# Fitting an antibody Fv to a polyketide cyclase

This site on a polyketide cyclase from Oxalobacteraceae posed a problem of mixed chemistry. A helical stretch set acidic and basic side chains close together among small nonpolar ones, while nearby loops and strands offered aromatic rings, methionines and a leucine. A binder had to cover the greasy surfaces without leaving buried charges unpaired. All structures and outcomes described here were computed, not measured.

Target sequence: MSDTTTLKETATAFLRLTAGGQVDDAFARYAAPGFRHHNPYFAADVATLRAAMKENAVRFPHMVYEVQRAIAEGPLVAVHARAVMEEGGMELATVHILRFEEGRIAEMWDIAQAAPVPMANRDGMF

Starting Fv: VH: EVQLQQSGPVLVKPGASVKISCKASGYTFTRHFMHWVRQSNGKSLEWIGRIFPEEGHTSYKHNFKDKASLTVDKSSSTAYMELHSLTSEDSAVYYCARDEFAYWGQGTTLTVSS VL: QAVVTQESALTTSPGETVTLTCRSSTGAGGDLLYLNWVQEKPDHLFTGLIAGFGSRNPGVPARFSGSLIGDKAALTITGAQTEDEAIYFCALLHNDEFVFGGGTKLTVL

Predicted complex (target, then binder):
């Protein structure tokens, strides 16, 4: 496998585990020491973000997280995904950008966009 | 069924501290944020802070950082809020709420008499 | 810093569709993804209706829905019932702090 193929697989595995509530396992397996996050809705300490991920999974045990595509450039991977917390809830388009150091995730950015209802764009978000 | 049972009403003098309890049942206590919110004079709600019981991790609204201290006792599934240096302006009904505000306790009335 | 603005009062009739709105002074649409709706009935009976991402909490009737309309969050009650007469608060996550709006008193006549 190429380095970019391995990084894409690691990125999607991390995101699937955290979305599924296996947060401590995901961080133990794939996160570098000193992991930093840039979610603007939480304090910079990773403990706050990890707690929110754990609660989200318990609250929404039927959450759908579907990877649409992943793009890699050097140590960076961008993962585009569809997320729905529960049937009938908002459909989300998410992008996570993960920066790797020595094969482990050192830094993460996240962006989300909710589907408007109704949606004028007939081609949708995906 | 989720239940949050708070301690009873409190009357104290200015300058005192008080500790309000919130006993949780019907769910996995350690896996959900517990929030604290107050309502004064039937006005808007004020968020005070939250705690994640698994680790004891806390976040506070800026103006409550020196006013409130949040803790938990995991063995009894009980969250606590200690309020410090009370003034008459702290008189309010204080609520615990699970998650981003799905289930609420019955409220604890705090009266700080002058 | 964020100020959250809601209508002070609205009136509707049984069977009508009514929409309550909530706006942040920051104006950022992304802030509204973490917006919640809470219902207060008489004697301080609080119930969370909508969690972040427009998700209804367990046991909340399907007539309640959360959405985004422009720069506002919206709580829509489709087919309002007399029991929906209450005060409705929104709560917004901003800079790791929650900010509540002033509440909308909904009257159902």
């Amino acid at each position: 496998m190429s380095d970019t193929t391995t990084l894409k697989e690691t990125a999607t595995a991390f995101l699937r585990l955290t979305a599924g509530g296996q947060v401590d396992d995901a961080f133990a397996r794939y996160a570098a020491p000193g992991f930093r996050h840039h979610n603007p809705y939480f304090a910079a300490d990773v403990a706050t973000l990890r707690a929110a991920m754990k609660e989200n999974a318990v609250r929404f045990p039927h959450m759908v997280y579907e990877v649409q595509r992943a793009i890699a450039e050097g140590p960076l991977v961008a993962v585009h995904a569809r997320a729905v917390m529960e049937e009938g809830g908002m459909e989300l388009a998410t992008v996570h950008i993960l920066r790797f150091e020595e094969g482990r995730i050192a830094e993460m950015w996240d962006i989300a966009q909710a589907a408007p209802v109704p949606m004028a764009n007939r081609d949708g978000m995906f | 069924e989720v239940q949050l049972q708070q301690s009873g009403p409190v009357l104290v003098k200015p300058g005192a501290s008080v500790k309000i309890s919130c006993k949780a049942s019907g769910y996995t206590f350690t896996r959900h944020f517990m929030h604290w919110v107050r309502q004064s004079n039937g006005k808007s709600l004020e968020w005070i802070g939250r705690i994640f019981p698994e680790e004891g991790h806390t976040s506070y609204k800026h103006n409550f950082k020196d006013k409130a201290s949040l803790t938990v006792d995991k063995s009894s599934s009980t969250a606590y809020m200690e309020l410090h240096s009370l003034t008459s302006e702290d008189s309010a009904v204080y609520y615990c709420a699970r998650d981003e505000f799905a289930y609420w306790g019955q409220g604890t009335t705090l009266t700080v008499s002058s | 810093q964020a100020v959250v603005t809601q209508e002070s009062a609205l009136t509707t009739s049984p069977g009508e569709t009514v929409t309550l709105t909530c706006r942040s002074s920051t104006g950022a649409g992304g802030d509204l993804l973490y917006l919640n709706w809470v219902q207060e009935k008489p004697d301080h009976l609080f119930t969370g209706l909508i969690a972040g991402f427009g998700s209804r909490n367990p046991g909340v009737p399907a007539r309640f829905s959360g959405s985004l309309i422009g720069d506002k969050a919206a709580l829509t009650i489709t087919g309002a019932q007399t029991e929906d007469e209450a005060i409705y608060f929104c709560a917004l996550l901003h800079n790791d702090e929650f900010v509540f709006g002033g509440g909308t008193k909904l009257t159902v006549l």

Numbering runs sequentially along each chain rather than by an antibody scheme. Binder residues are marked VH or VL, and all others belong to the target. At the start, VH faced the helical stretch and VL mainly covered the loops and strands. Each variant was made from the running best, initially the starting Fv.

1. VL Asp96Met changed a CDR-L3 residue that lay against target Phe42 and Ala43. The variant gave a large loss in predicted affinity. No reliable pose emerged, so contacts could not explain the loss, though a short polar side chain may have suited this loop better.

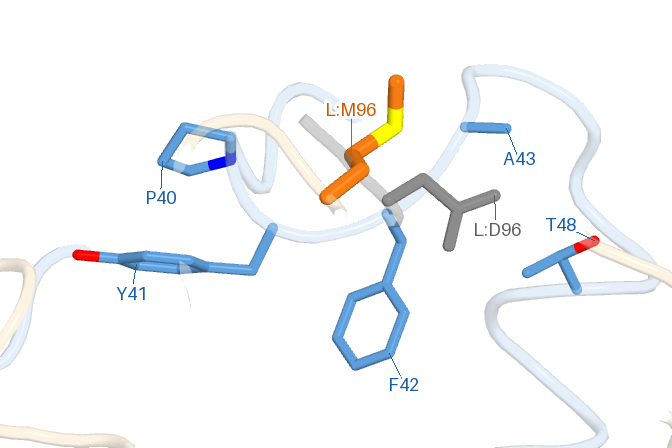
VL Asp96Met near target Tyr41, Phe42 and Ala43, with the old side chain gray, the new one orange and target residues blue. Only one of the repeated predictions is pictured each time, with dashes for its possible hydrogen bonds; the text follows the consensus of the predictions, so the two can differ.

2. VH Arg50Phe + VH Ala102Tyr + VL Ser55Met + VL Asp96Leu added hydrophobic surface to both chains. VH Arg50 had grazed target Phe42 and Thr48, VH Ala102 had no lasting contact, VL Ser55 met Phe60 and Glu86, and VL Asp96 met Phe42 and Ala43. By the model's reckoning, this was a far weaker binder than the running best. It could not be placed with confidence, and no single change could be blamed.

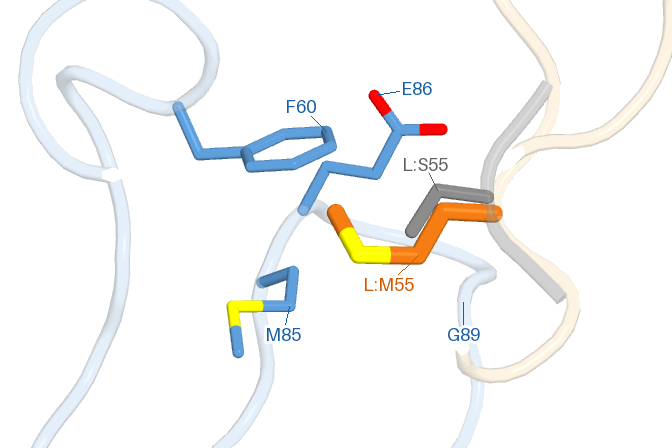
VL Ser55Met near target Phe60, Met85 and Glu86, with the variant laid onto the earlier pose.

3. VH Phe33Asn replaced a CDR-H1 residue that covered target Ala51, Ala52 and Glu55 and made a backbone hydrogen bond to Glu55. When this change went into the binder, predicted affinity fell steeply. The asparagine still touched and hydrogen-bonded to Glu55 but left both alanines, and VH Arg31 lost target Val58. A small amide probably could not cover this nonpolar patch of helix as the ring had.

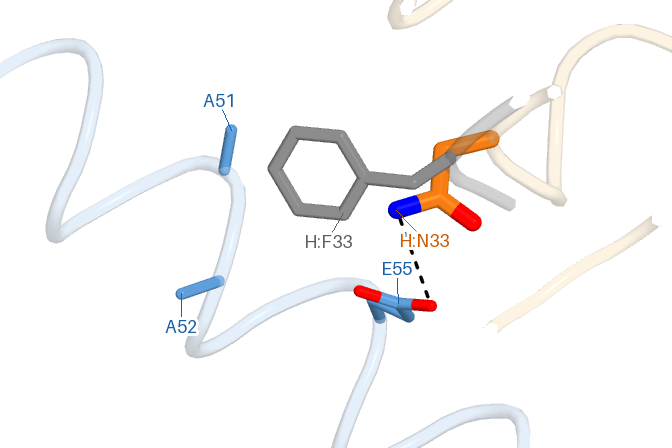
VH Phe33Asn beside target Ala51, Ala52 and Glu55.

4. VH Phe33Asn + VL Tyr34Val + VL Gly54Ala + VL Asn57Ser combined that change with three others. VL Tyr34 had rested on target Tyr41 and Phe42, VL Gly54 brushed Met90, and VL Asn57 hydrogen-bonded to Arg59. The result was a large predicted affinity loss. There was no dependable pose to inspect, but removing two interface rings was a plausible cause.

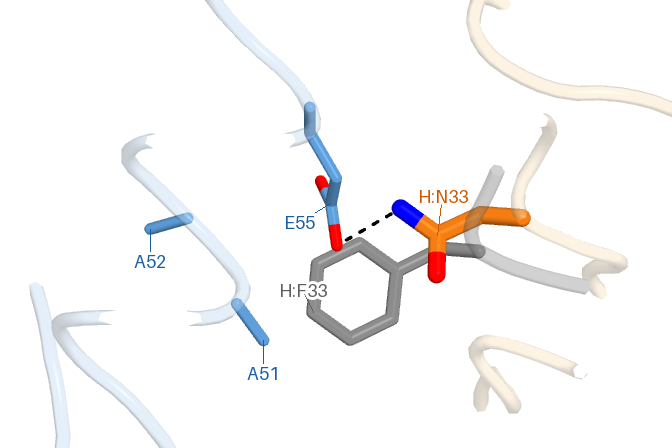
VH Phe33Asn in the combined variant, with target Ala51, Ala52 and Glu55.

5. VL Leu32Gly removed a CDR-L1 side chain that had no consistent contact with the target. The model reckoned this variant a stronger binder, and it became the running best. The glycine only skimmed target Met90 and Ala114, while VL Gly30 and VL Asp31 lost backbone hydrogen bonds to Tyr41 and VL Leu33 left Ala114. These contacts did not explain the gain; perhaps glycine let the loop settle with less strain.

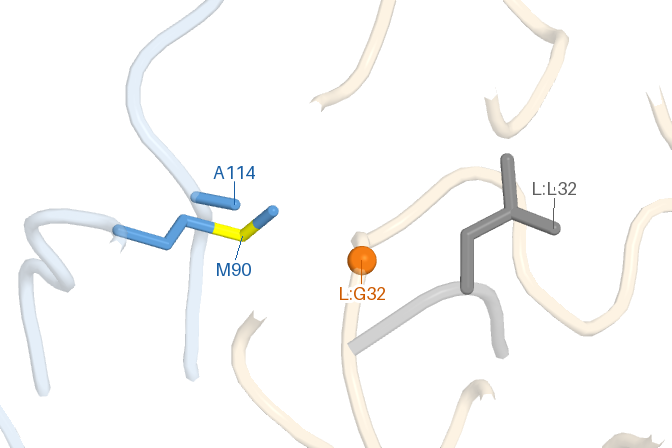
VL Leu32Gly near target Met90 and Ala114, with the old binder laid onto the new pose.

6. VH Arg31Met + VH Phe33Glu changed the arginine lying along target Lys54 and Val58 and the ring over Ala51, Ala52 and Glu55. With these in the binder, predicted affinity dropped sharply. The methionine kept only Val58, the new glutamate sat against target Glu55, and VH Asp99 lost its salt bridge to Arg59, although VL Ser55 gained a hydrogen bond to Glu86. Charge repulsion likely compounded the loss of the ring.

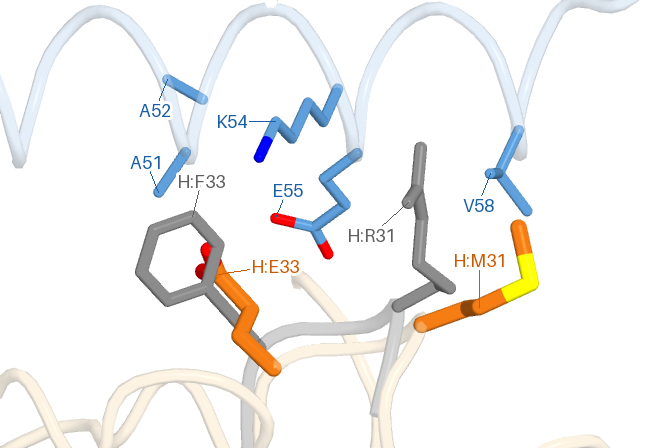
VH Arg31Met + VH Phe33Glu facing target Ala51, Lys54, Glu55 and Val58.

7. VL Leu33Val + VL Tyr34Trp shortened a leucine touching target Tyr41, Leu92 and Ala112 and enlarged the ring on Tyr41 and Phe42. The pair brought a loss in predicted affinity. Tryptophan kept both aromatic partners, but valine made no lasting contact and VL Leu93 lost Phe42. Valine was probably too short, and the larger ring may have displaced a neighbor.

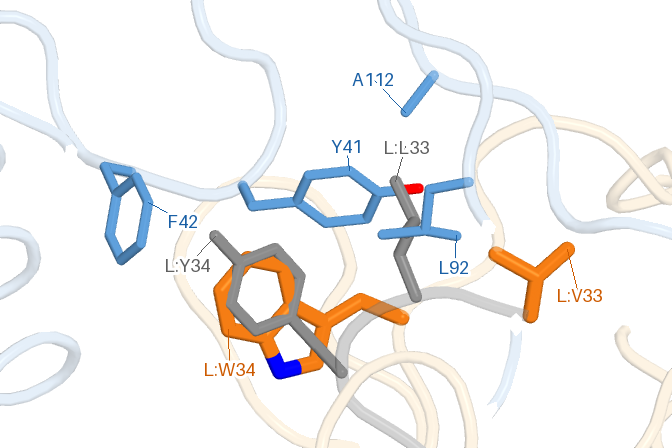
VL Leu33Val + VL Tyr34Trp with target Tyr41, Phe42, Leu92 and Ala112.

8. VL Leu33Phe put a ring in place of the same leucine, at target Tyr41, Leu92 and Ala112. By the model's reckoning, the variant was a weaker binder than the running best. Phenylalanine reached Ala112 and Ala114 but gave up Tyr41 and Leu92. In these surroundings, it apparently traded large hydrophobic partners for a small one.

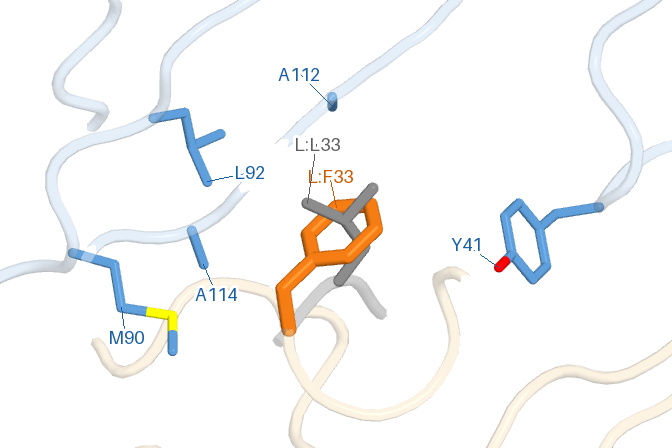
VL Leu33Phe among target Tyr41, Leu92, Ala112 and Ala114.

9. VH His32Thr + VH Glu100Tyr replaced a histidine resting on target Val58 and a CDR-H3 glutamate that formed a salt bridge with Arg59 but lay close to Glu55. When these entered the binder, predicted affinity rose greatly, and both were carried forward. Tyrosine lay against Glu55 and Arg59, while threonine only grazed the helix. VL Arg56 gained a backbone hydrogen bond to Arg59, and VH Asp99 no longer crowded Glu55 or leaned on Arg59. Exchanging acid repulsion for aromatic packing was the likely benefit, though neither change was tested alone.

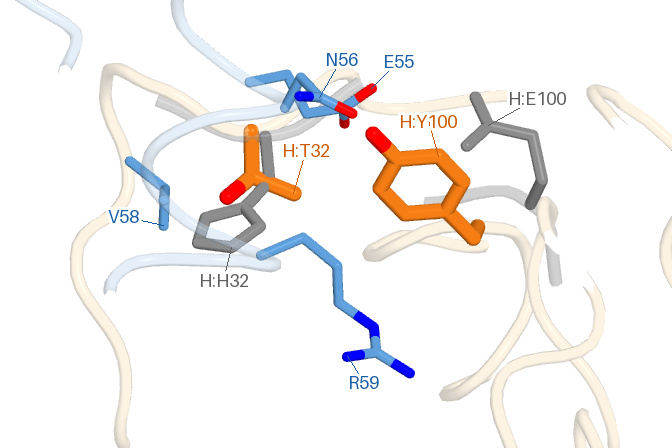
VH His32Thr + VH Glu100Tyr beside target Glu55, Val58 and Arg59.

10. VL Asn57Gln + VL Pro58Glu altered two CDR-L2 residues, the first hydrogen-bonded to target Arg59 and the second just brushing it. The outcome was approximate parity in predicted affinity, and the running best stayed. Neither new residue held a contact, VL Arg56 lost its bond to Arg59, and VH Tyr100 left Glu55. Those contacts may have been dispensable, or the added acid may have compensated at a distance.

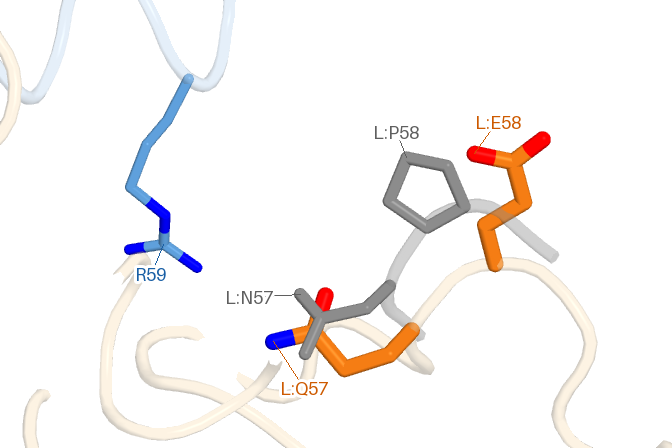
VL Asn57Gln + VL Pro58Glu near target Arg59.

11. VH Phe52Met + VH Ser59Gly + VL Gly32Asp + VL Asp96Tyr spanned three loops. VH Phe52 had covered target Ala51 and Lys54, VH Ser59 grazed Thr48, and VL Gly32 grazed Met90. VL Asp96 touched Phe42 and Ala43 and bonded backbone to backbone with Tyr41. The model judged this a far weaker binder than the running best. Methionine kept only Ala51, tyrosine lost Ala43, and the other two made no stable contact. VH Glu54 also lost its salt bridge to Lys54, and VH His57 its hydrogen bond to Asp45, suggesting that CDR-H2 had loosened.

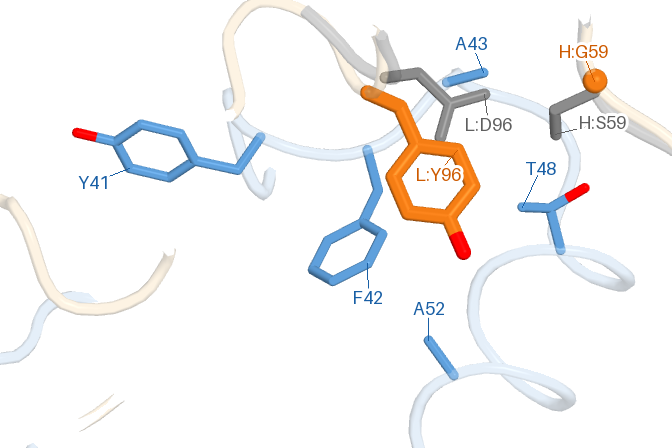
VH Ser59Gly + VL Asp96Tyr with target Tyr41, Phe42, Ala43 and Thr48.

12. VH Glu55Lys + VL Ser55Pro changed a glutamate that skimmed target Ala51 and a serine that touched Phe60 and hydrogen-bonded to Arg59 and Glu86. Once both were in the binder, predicted affinity fell heavily. Neither new residue engaged the target, the pose shifted, and VH His57 lost its bonds to Asp45 and Thr48. Proline, which has no hydroxyl and constrains the backbone, plausibly disrupted CDR-L2, though the charge reversal may also have mattered.

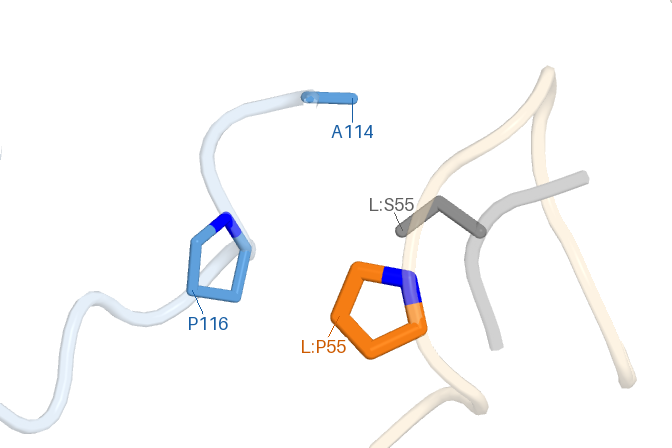
VL Ser55Pro with target Ala114 and Pro116, the old binder laid onto the new pose.

13. VL Tyr34Arg + VL Ala51Thr + VL Arg56Lys + VL Leu93Ser replaced the tyrosine and leucine on target Tyr41 and Phe42, a framework alanine grazing Arg59, and an arginine with a backbone hydrogen bond to Arg59. The variant gave a predicted affinity loss. Threonine gained a hydrogen bond to Arg59, but the new arginine kept only Phe42, and lysine and serine made only glancing contact. Polar side chains probably covered the target's aromatic pair poorly.

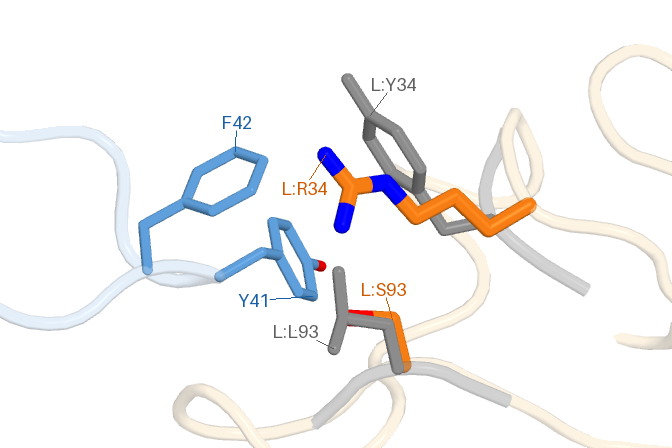
VL Tyr34Arg + VL Leu93Ser beside target Tyr41 and Phe42.

14. VH Arg31Asp + VH Asp99Asn + VL Leu33Phe + VL Gly54Leu altered charge in one chain and bulk in the other. VH Arg31 had touched target Val58 and the like-charged Lys54, VH Asp99 grazed Arg59, VL Leu33 by now met only Leu92, and VL Gly54 brushed Met90. By the model's reckoning, this was a stronger binder, and it became the running best. VL Phe33 spread across Tyr41, Met90, Leu92, Ala112, Gln113 and Ala114, and VL Leu54 settled against Met90. VH Asp31 kept Val58 without the repulsion, and VH Asn99 still grazed Arg59. Fuller hydrophobic cover and better charge matching may both have helped. Since VL Leu33Phe alone had lowered predicted affinity, any benefit from it presumably depended on other changes.

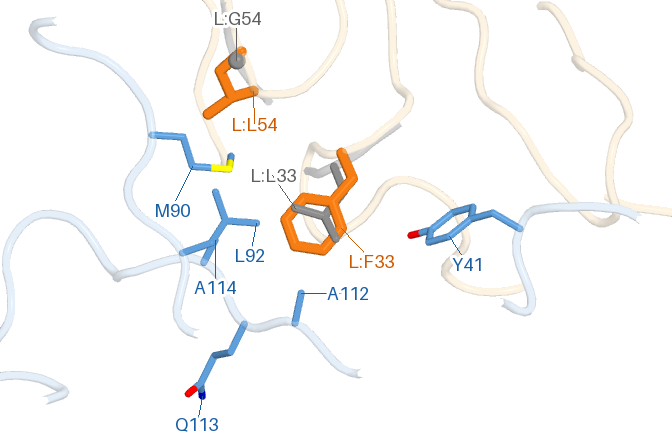
VL Leu33Phe + VL Gly54Leu among target Tyr41, Met90, Leu92 and Ala112 to Ala114.

15. VH Phe33Val + VL Phe33Glu + VL Tyr34Leu + VL Leu54Val removed the rings on the target helix, on the patch around Leu92, and on Tyr41 and Phe42, and shortened the leucine at Met90. The variant led to a large predicted affinity loss. No trustworthy pose was found, but lost aromatic cover and a charge facing a nonpolar patch were likely causes.

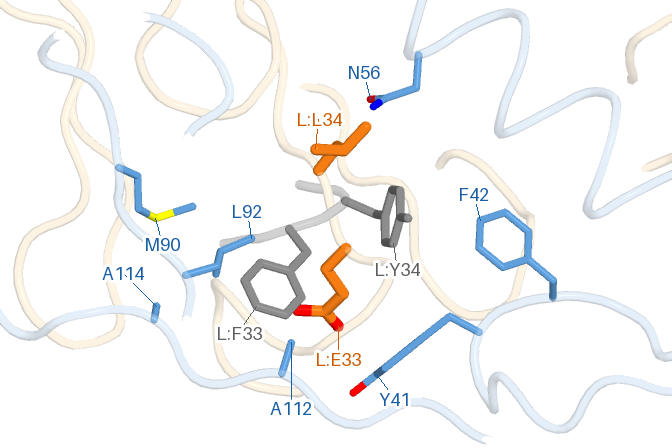
VL Phe33Glu + VL Tyr34Leu with target Tyr41, Phe42, Met90 and Leu92.

The best design overall was variant 14, which had a confidently modelled interface and was predicted to bind far better than the start. It carried VH Arg31Asp + VH His32Thr + VH Asp99Asn + VH Glu100Tyr + VL Leu32Gly + VL Leu33Phe + VL Gly54Leu.

Final Fv: VH: EVQLQQSGPVLVKPGASVKISCKASGYTFTDTFMHWVRQSNGKSLEWIGRIFPEEGHTSYKHNFKDKASLTVDKSSSTAYMELHSLTSEDSAVYYCARNYFAYWGQGTTLTVSS VL: QAVVTQESALTTSPGETVTLTCRSSTGAGGDGFYLNWVQEKPDHLFTGLIAGFLSRNPGVPARFSGSLIGDKAALTITGAQTEDEAIYFCALLHNDEFVFGGGTKLTVL

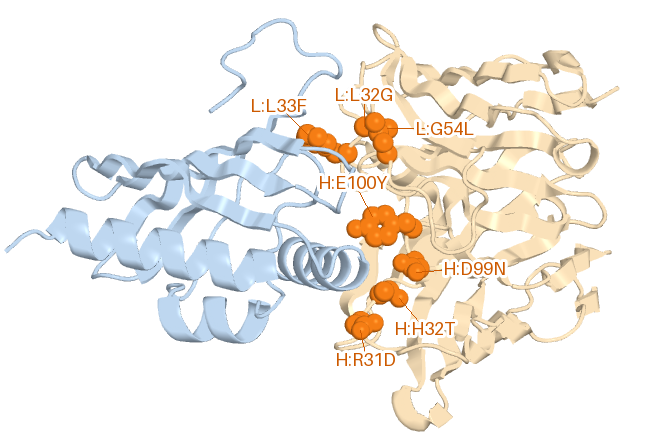
The final complex, with the target pale blue, the binder pale orange and side chains that differ from the start as orange spheres.

Along the target helix, the predictions favored aromatic cover: VH Phe33 on Ala51 and Glu55, VH Phe52 on Ala51 and Lys54, and VH Tyr100 on Glu55 and Arg59. Of these, only VH Phe33 was probed alone. Over the loops and strands, they favored aromatic or aliphatic bulk, with VL Tyr34 and VL Leu93 on Tyr41 and Phe42, and VL Phe33, VL Phe53 and VL Leu54 together around Met90 and Leu92. Glycine suited VL position 32. The best design also kept polar links from VH Glu54 to Lys54, VH His57 to Asp45 and Thr48, VL Ser55 to Arg59 and Glu86, and the VL Asp96 backbone to Tyr41.

The predictions argued against acids beside target Glu55, small or polar replacements for the interface rings, and bulky hydrophobic residues at VL position 96. Variants that replaced VL Ser55 also fared poorly. Much of this evidence came from combined changes, so each preference is most dependable in the surroundings where it appeared.